# Antibody variants against a Sphingomonadales HTH hxlR-type protein

The target is an HTH hxlR-type domain-containing protein from Sphingomonadales: MKTYQPSRSPCPIGRAARVLGDRWVLLILREAFFGAERFEDFIEPLGINRAALTSRLAILQEAGLMVREPPEGKRARYMLTERAKALTPMYREMADWGAQHLFGEDEAPTDWATKVS

The starting antibody Fv, numbered sequentially along each chain: VH: EVQLLESGGGLVQPGGSLRLSCAASGFPIKNSELSWVRQAPGKGLEWVSSIIVIINVTYYADSVKGRFTISRDNSKNTLYLQMNSLRAEDTAVYYCARLLSMLMEYLFKEDVWGQGTTVTVSS VL: QAVLTQPASLSASPGASASLTCTLRSGINVGNKFIYWYQQKPGSPPQYLLRYGTESTKQQGSGVPSRFSGSKDASANAGILLISGLQSEDEADYYCMIYLSTDVVFGGGTKLTVL

The two are predicted to dock like this:
């Protein structure tokens, strides 16, 4: 598992991209915004394999976006930090942009919701 | 069956405080983004505050920032608005609402509004 | 400068159509925003009518008649609520709304009179 190395770019977008430039990181954070906390909570909605999830949760922790609680053990919760919660306006804009620009004439975003019940 | 019911409005003097409640029924607030929206007599709608309940993220309009606090009690399925340092311009009907957005459509697809509770700030 | 501008009033005859505009402030592109529309009758809370992003992403509120429809005028930087086949019960205040960063922003509202 590769250790997260922060960007030294003078560009704020470049620094953000080092952390957020992975689709799994973006989608894991989305599931956490909807209440996912335990490792297994992320697997079914995302279809992510366990190794990929493990590596991204490590990156999120190293980047200060999530905290594992307790730090060790098998019943851990992965909690969003205040730094991660600050991304909520960006996700709102991303959802609106995706809905405006990435749906074809015969598609609707309301048919895409998946809930674990 | 899905309802929001506001309470706690009343007459208060400038500089005073008041706490509004919004009781939800027919759905758990924990999976919701809930908002307070007010309407002064004869005026339009003005957004006041919102909370993304599950991650406890709160937002405030500039006009109330530092004076109002949105909060919730998930065990009572209830949203609150603590209003401090009240001014005459805070006089309004206060609505509790579950507003639609593309972000929250994952969780729900219908908005809900309460009937409102009236706050009057006058000497 | 107001974020959303709506005309204060509009009148139209029964059976005709009314076109209600919601103009976004310079610097906010209507093409990047969903426009949400609400109806409010005296003594009642607002009622959601519909939202319009594109034809594929628009959504009608539950029970809202199909004679209510949304669109955009990109050249005017505006959202539009079209009410066709006007009925007396359509007399109400109409509000547009957008999300802007962390804020929810309502227009000033249009009072529609059907006479």
């Amino acid at each position: 598992m590769k250790t997260y190395q922060p960007s030294r770019s003078p560009c704020p977008i470049g620094r953000a991209a080092r952390v957020l430039g992975d689709r799994w990181v973006l989608l894991i954070l989305r599931e956490a915004f909807f209440g996912a906390e335990r490792f297994e909570d992320f697997i079914e909605p995302l279809g992510i394999n366990r190794a990929a999830l493990t590596s991204r949760l490590a990156i999120l922790q190293e980047a200060g976006l999530m905290v594992r609680e307790p730090p060790e053990g098998k019943r851990a919760r992965y909690m969003l930090t205040e730094r991660a919660k600050a991304l909520t306006p960006m996700y709102r804009e991303m959802a609106d942009w995706g809905a405006q620009h990435l749906f074809g004439e015969d598609e609707a975003p309301t048919d895409w919701a998946t809930k674990v019940s | 069956e899905v309802q929001l019911l506001e309470s706690g409005g009343g007459l208060v003097q400038p500089g005073g405080s008041l706490r509004l409640s919004c009781a939800a029924s027919g759905f758990p607030i924990k999976n919701s983004e809930l908002s307070w929206v007010r309407q002064a007599p004869g005026k339009g709608l003005e957004w006041v505050s919102s909370i993304i309940v599950i991650i406890n993220v709160t937002y405030y309009a500039d006009s109330v920032k530092g004076r109002f606090t949105i909060s919730r009690d998930n065990s009572k399925n209830t949203l609150y608005l603590q209003m401090n340092s009240l001014r005459a311009e805070d006089t309004a009907v206060y609505y509790c609402a579950r507003l639609l957005s593309m972000l929250m459509e994952y969780l729900f697809k219908e908005d809900v509004w309460g009937q409102g509770t009236t706050v009057t700030v006058s000497s | 400068q107001a974020v959303l501008t709506q005309p204060a009033s509009l009148s139209a005859s029964p059976g005709a159509s009314a076109s209600l505009t919601c103009t976004l402030r310079s610097g906010i592109n209507v093409g990047n925003k969903f426009i949400y529309w609400y109806q409010q009758k005296p003594g009642s809370p607002p009622q959601y009518l519909l939202r319009y992003g594109t034809e594929s992403t628009k959504q009608q509120g539950s029970g809202v008649p199909s004679r209510f429809s949304g669109s955009k005028d990109a050249s005017a930087n505006a959202g539009i609520l079209l009410i066709s086949g006007l009925q007396s019960e359509d007399e109400a205040d109409y509000y547009c709304m957008i999300y802007l960063s962390t804020d929810v922003v309502f227009g000033g509202g249009t009072k529609l009179t059907v006479l």

All structures and binding changes here come from prediction, not measurement.

## Heavy-chain p.Ile52Val / light-chain p.Arg51Gln

How do these mutations compare with the start?

They are predicted to bind worse, so the start remains the running best. Heavy-chain Ile52 rests against target Thr88, while light-chain Arg51 has no consistent partner. The variant cannot be placed reliably, leaving the cause open.

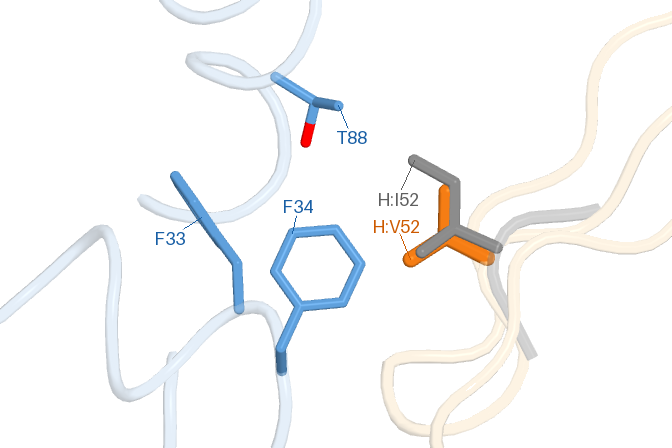
Heavy-chain p.Ile52Val, old side chain gray and new orange, with target Phe33, Phe34 and Thr88 in blue. Here and below, any dashes link polar atoms that lie close in one sampled model; the text goes by what most predictions agree on, which may be fewer bonds.

## Light-chain p.Lys33Arg

Does exchanging lysine for arginine matter?

Predicted binding is about level, and the mutation is dropped. Either positive side chain forms a salt bridge with target Glu93.

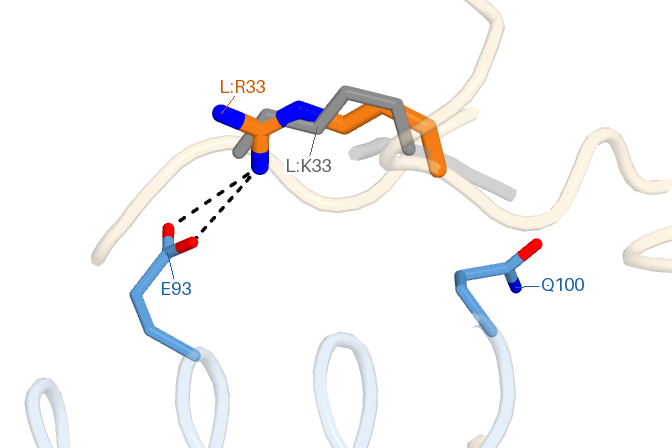
Light-chain p.Lys33Arg with target Glu93 and Gln100.

## Light-chain p.Gly53Ser

What does serine do in place of glycine?

The calculation is indifferent, so glycine stays. Serine gains a hydrogen bond to target Gln100 as light-chain Lys72 loses its own, possibly an even trade.

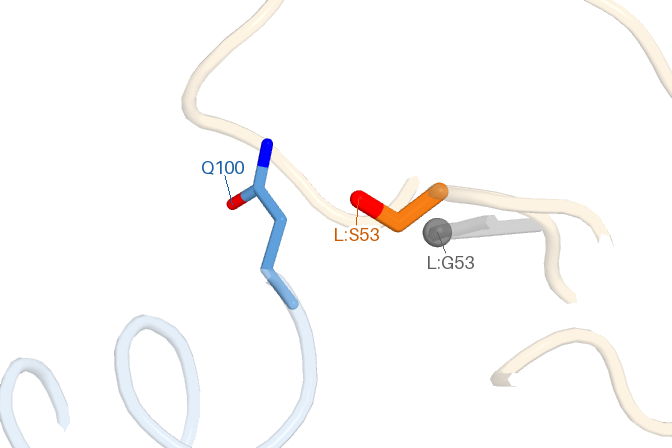
Light-chain p.Gly53Ser with target Gln100.

## Light-chain p.Tyr99Phe/p.Ser101Asn

How do phenylalanine and asparagine fare together?

They roughly tie with the running best in the calculation and are set aside. Phenylalanine still lies against target Arg92, suggesting the tyrosine hydroxyl is dispensable. Asparagine adds a backbone hydrogen bond to that arginine.

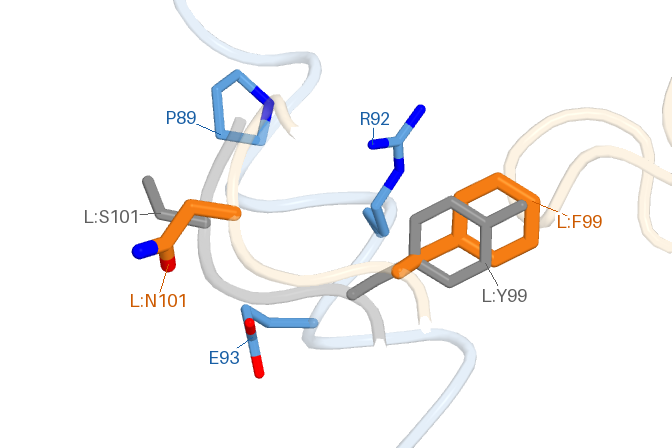
Light-chain p.Tyr99Phe/p.Ser101Asn with target Pro89, Arg92 and Glu93.

## Light-chain p.Tyr99Trp

What if this tyrosine becomes tryptophan?

The variant is a better predicted binder and becomes the running best. Both rings meet target Arg92, but the broader indole may better suit its flat, positive guanidinium group. Heavy-chain Ser101 also gains a hydrogen bond to that arginine.

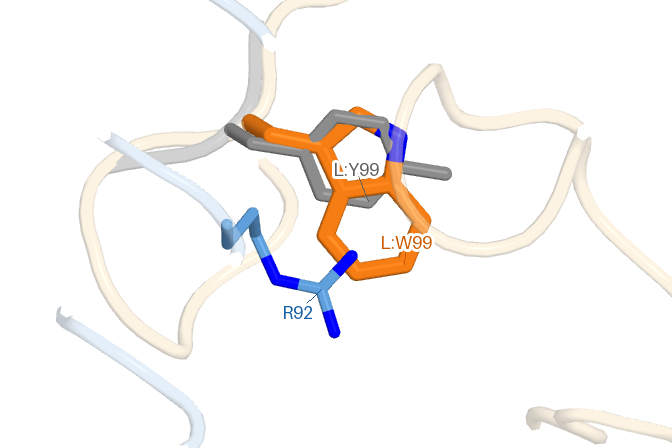
Light-chain p.Tyr99Trp with target Arg92.

## Light-chain p.Ser101Gly

Does removing this side chain register?

Predicted binding hardly moves, and serine stays. It only grazes target Pro89, Arg92 and Glu93, so there is probably little to lose.

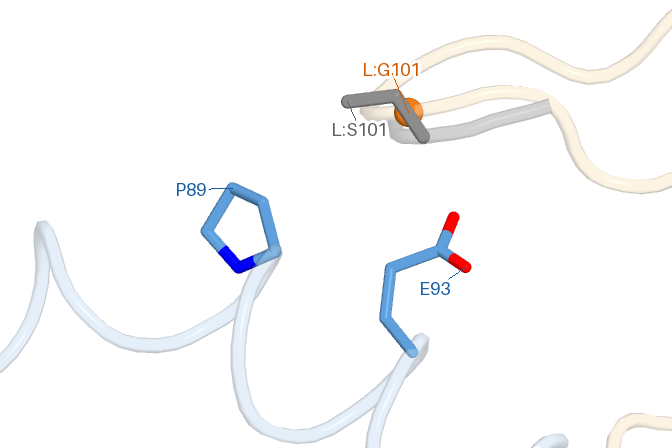
Light-chain p.Ser101Gly with target Pro89 and Glu93.

## Heavy-chain p.Ile54Pro / light-chain p.Thr102Ser

What comes of introducing proline and serine?

The pair is favored by the calculation and carried forward. Proline keeps contact with target Phe34 but leaves Gly35, and serine loosens contact with target Pro89. Meanwhile, heavy-chain Leu103 and Met104 replace Tyr106 and Leu107 against target Phe34, and heavy-chain Tyr59 hydrogen-bonds to target Thr88. This rearrangement may explain the gain, though neither mutation can be credited alone.

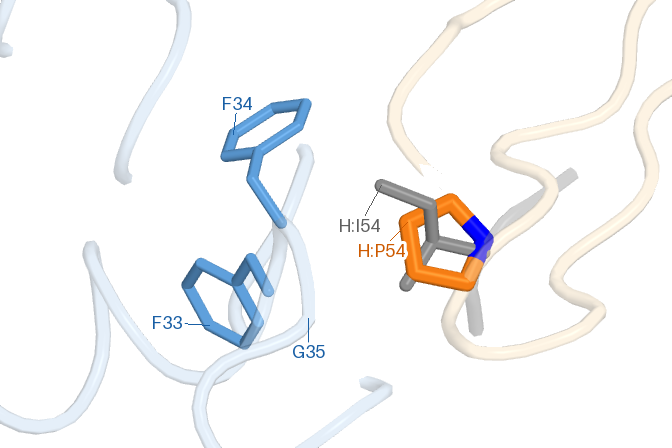
Heavy-chain p.Ile54Pro with target Phe33, Phe34 and Gly35.

## Heavy-chain p.Pro54Tyr / light-chain p.Ser56Tyr

What do two tyrosines change?

They leave predicted binding much the same and are not kept. The heavy-chain tyrosine covers target Phe34 and Gly35 and hydrogen-bonds to Glu37. The light-chain tyrosine spans target Phe103 to Glu105 but loses serine's hydrogen bond to the Gly104 backbone. Broader contact brings no evident advantage.

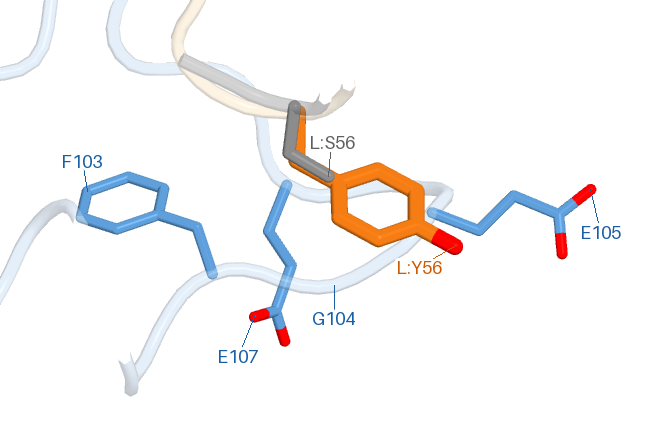
Light-chain p.Ser56Tyr with target Phe103, Gly104, Glu105 and Glu107.

## Light-chain p.Lys33Gly/p.Gly53Ser

How does this glycine and serine combination rank?

The calculation disfavors it, and the running best stands. Lysine's salt bridge to target Glu93 and backbone hydrogen bond to Gln100 vanish, and light-chain Thr54 and Lys72 also release that glutamine. Since p.Gly53Ser alone is neutral in an earlier trial, losing lysine is the likelier cause.

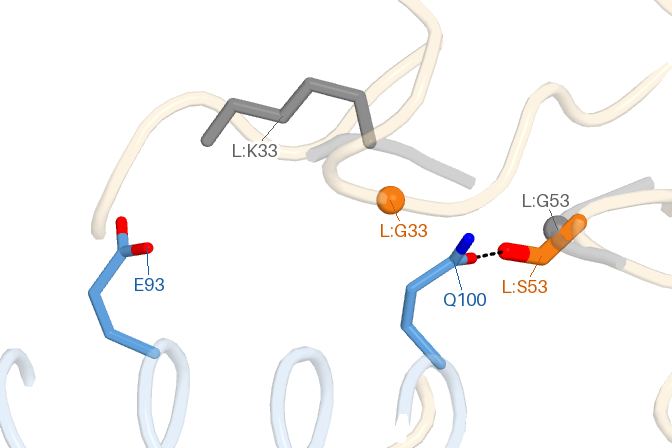
Light-chain p.Lys33Gly/p.Gly53Ser with target Glu93 and Gln100.

## Heavy-chain p.Ser101Asp

What does a negative charge do here?

Computed binding is essentially unchanged, so serine remains. Aspartate forms a salt bridge with target Arg92, perhaps offset by the cost of stripping water from its charge.

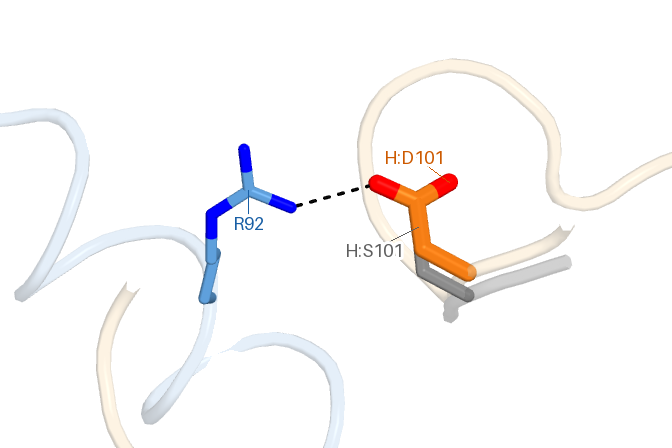
Heavy-chain p.Ser101Asp with target Arg92.

## Heavy-chain p.Ile55Val

Does shortening isoleucine to valine matter?

It yields a poorer predicted binder, which is dropped. Valine retains contact with target Phe33 and the backbone hydrogen bond to Lys85, but no longer nestles against that lysine. Isoleucine's extra carbon probably fills the site better.

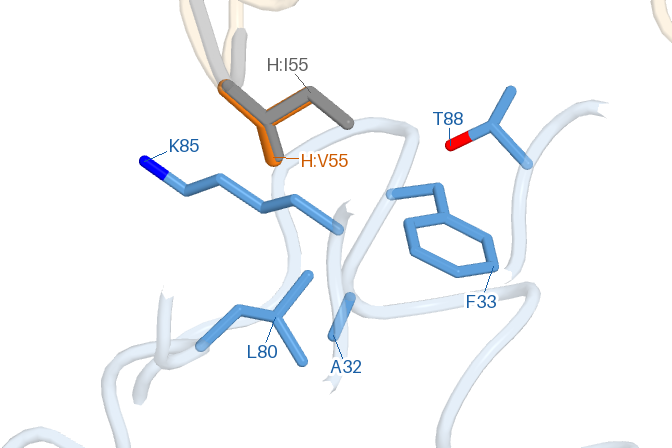
Heavy-chain p.Ile55Val with target Phe33, Leu80 and Lys85.

## Heavy-chain p.Ile55Asp / light-chain p.Thr54Ser

What follows from pairing aspartate with serine?

This variant is predicted to bind worse and is not kept. Aspartate preserves the backbone hydrogen bond to target Lys85 but loses the packing against Phe33 and Lys85, plausibly because charge suits nonpolar surfaces poorly. Serine largely withdraws from target Gln100, so either mutation could contribute.

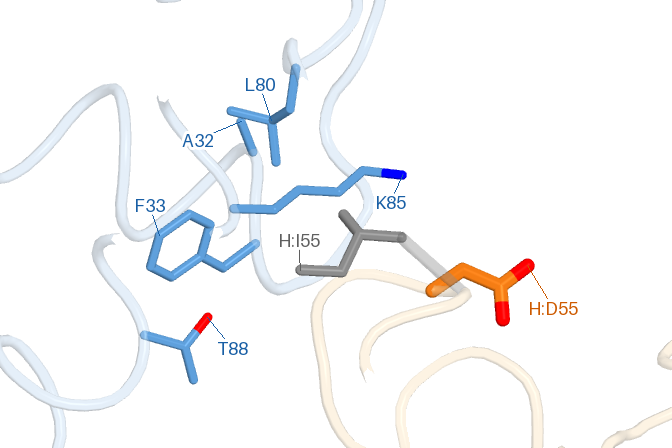
Heavy-chain p.Ile55Asp with target Phe33, Leu80 and Lys85.

## Heavy-chain p.Ile55Arg / light-chain p.Asn32Asp

How are arginine and aspartate received?

They are strongly disfavored by the calculation and discarded. Beforehand, isoleucine sits against target Phe33 and Lys85, while asparagine only brushes target Asp96 and Gln100. Each new charge might meet a like charge, but without a dependable model of the complex this is conjecture.

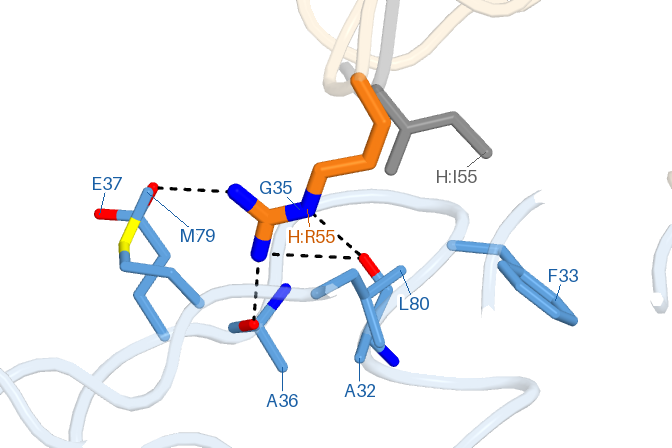
Heavy-chain p.Ile55Arg with target Phe33, Glu37 and Leu80.

## Light-chain p.Thr57Ser/p.Ser101Gly

What happens when both side chains shrink?

The prediction is a near tie, and neither mutation is retained. The new serine keeps target Ala99 but loses Phe103 and Pro109. Glycine's backbone hydrogen bond to target Glu93 may help compensate.

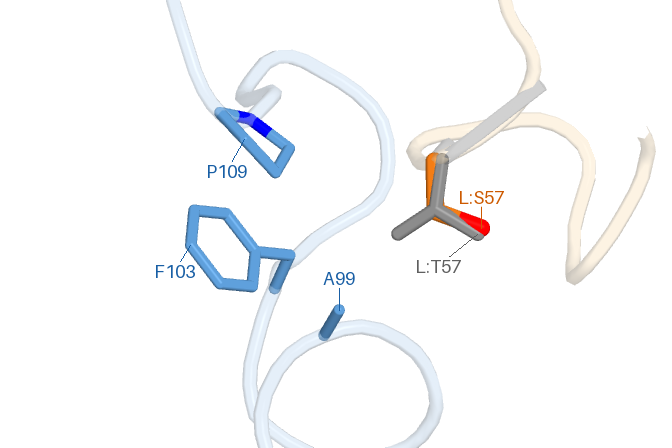
Light-chain p.Thr57Ser with target Ala99, Phe103 and Pro109.

## Light-chain p.Asn32Ser

Does serine differ from asparagine here?

The calculation has no clear preference, so asparagine stays. Both merely skim target Asp96 and Gln100.

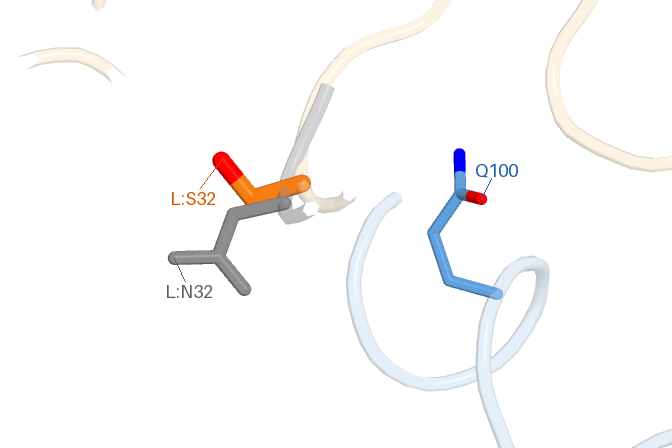
Light-chain p.Asn32Ser with target Gln100.

## Heavy-chain p.Tyr106Arg / light-chain p.Ser56Val

Where do arginine and valine leave the design?

It is predicted to bind better and becomes the running best. Whereas tyrosine leans on target Trp112, arginine forms a salt bridge with target Glu31 and lies along Phe34 and Thr114. Valine exchanges contact with target Phe103 and a hydrogen bond to the Gly104 backbone for packing against Gly104, Glu105 and Glu107. The new charge pair plausibly helps, but this trial cannot separate the mutations.

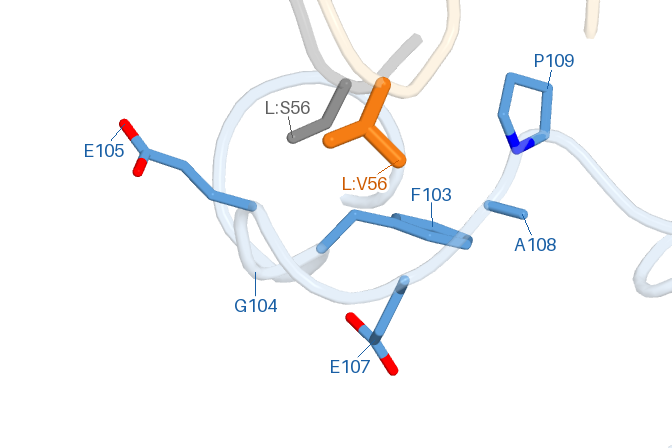
Light-chain p.Ser56Val with target Phe103, Gly104, Glu105 and Glu107.

## Heavy-chain p.Leu103Glu / light-chain p.Trp99Glu

What is the effect of two glutamates?

They make a far poorer predicted binder, and the running best holds. The heavy-chain glutamate loses leucine's packing against target Tyr91 and Arg92. The light-chain glutamate trades tryptophan's packing for a salt bridge with target Arg92, but lies near negative Asp96. Lost packing and repulsion probably outweigh that bridge.

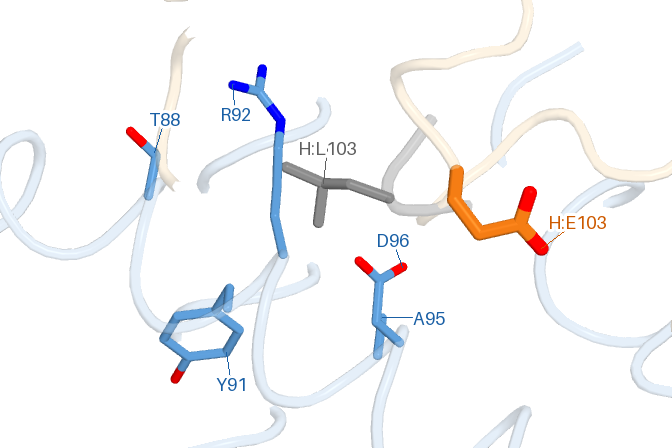
Heavy-chain p.Leu103Glu with target Tyr91, Arg92 and Asp96.

## What the predictions favor

The best design overall: VH: EVQLLESGGGLVQPGGSLRLSCAASGFPIKNSELSWVRQAPGKGLEWVSSIIVPINVTYYADSVKGRFTISRDNSKNTLYLQMNSLRAEDTAVYYCARLLSMLMERLFKEDVWGQGTTVTVSS VL: QAVLTQPASLSASPGASASLTCTLRSGINVGNKFIYWYQQKPGSPPQYLLRYGTEVTKQQGSGVPSRFSGSKDASANAGILLISGLQSEDEADYYCMIWLSSDVVFGGGTKLTVL

It combines heavy-chain p.Ile54Pro/p.Tyr106Arg with light-chain p.Ser56Val/p.Tyr99Trp/p.Thr102Ser. It is predicted to bind far better than the start, with moderate confidence in the modelled interface.

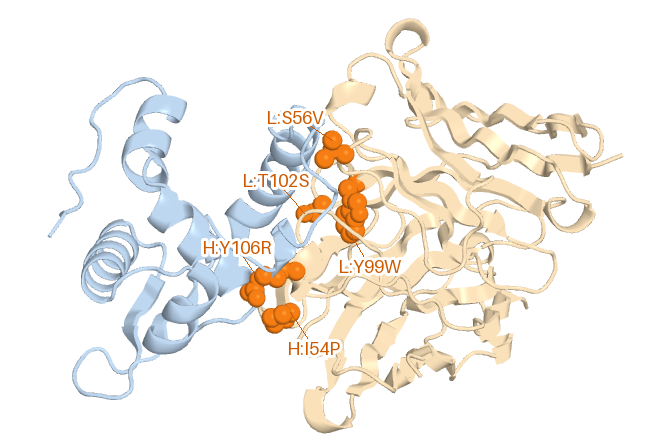
The final complex, target pale blue and binder pale orange, with side chains that differ from the start as orange spheres.

Around target Arg92, the predictions favor a broad aromatic ring at light-chain 99, alongside nonpolar heavy-chain Leu103 and a salt bridge from heavy-chain Glu33. Beside target Phe33, they favor isoleucine at heavy-chain 55, while heavy-chain Pro54, Met104 and Leu107 provide nonpolar cover for target Phe34. Positive side chains meet the target's glutamates: lysine or arginine at light-chain 33 for Glu93, and heavy-chain Arg106, tested only together with light-chain Val56, for Glu31.

The predictions argue against shortening or charging heavy-chain 55, stripping the side chain from light-chain 33, and replacing both heavy-chain Leu103 and light-chain Trp99 with acids. An added hydrogen bond or salt bridge does not by itself ensure a better predicted binder.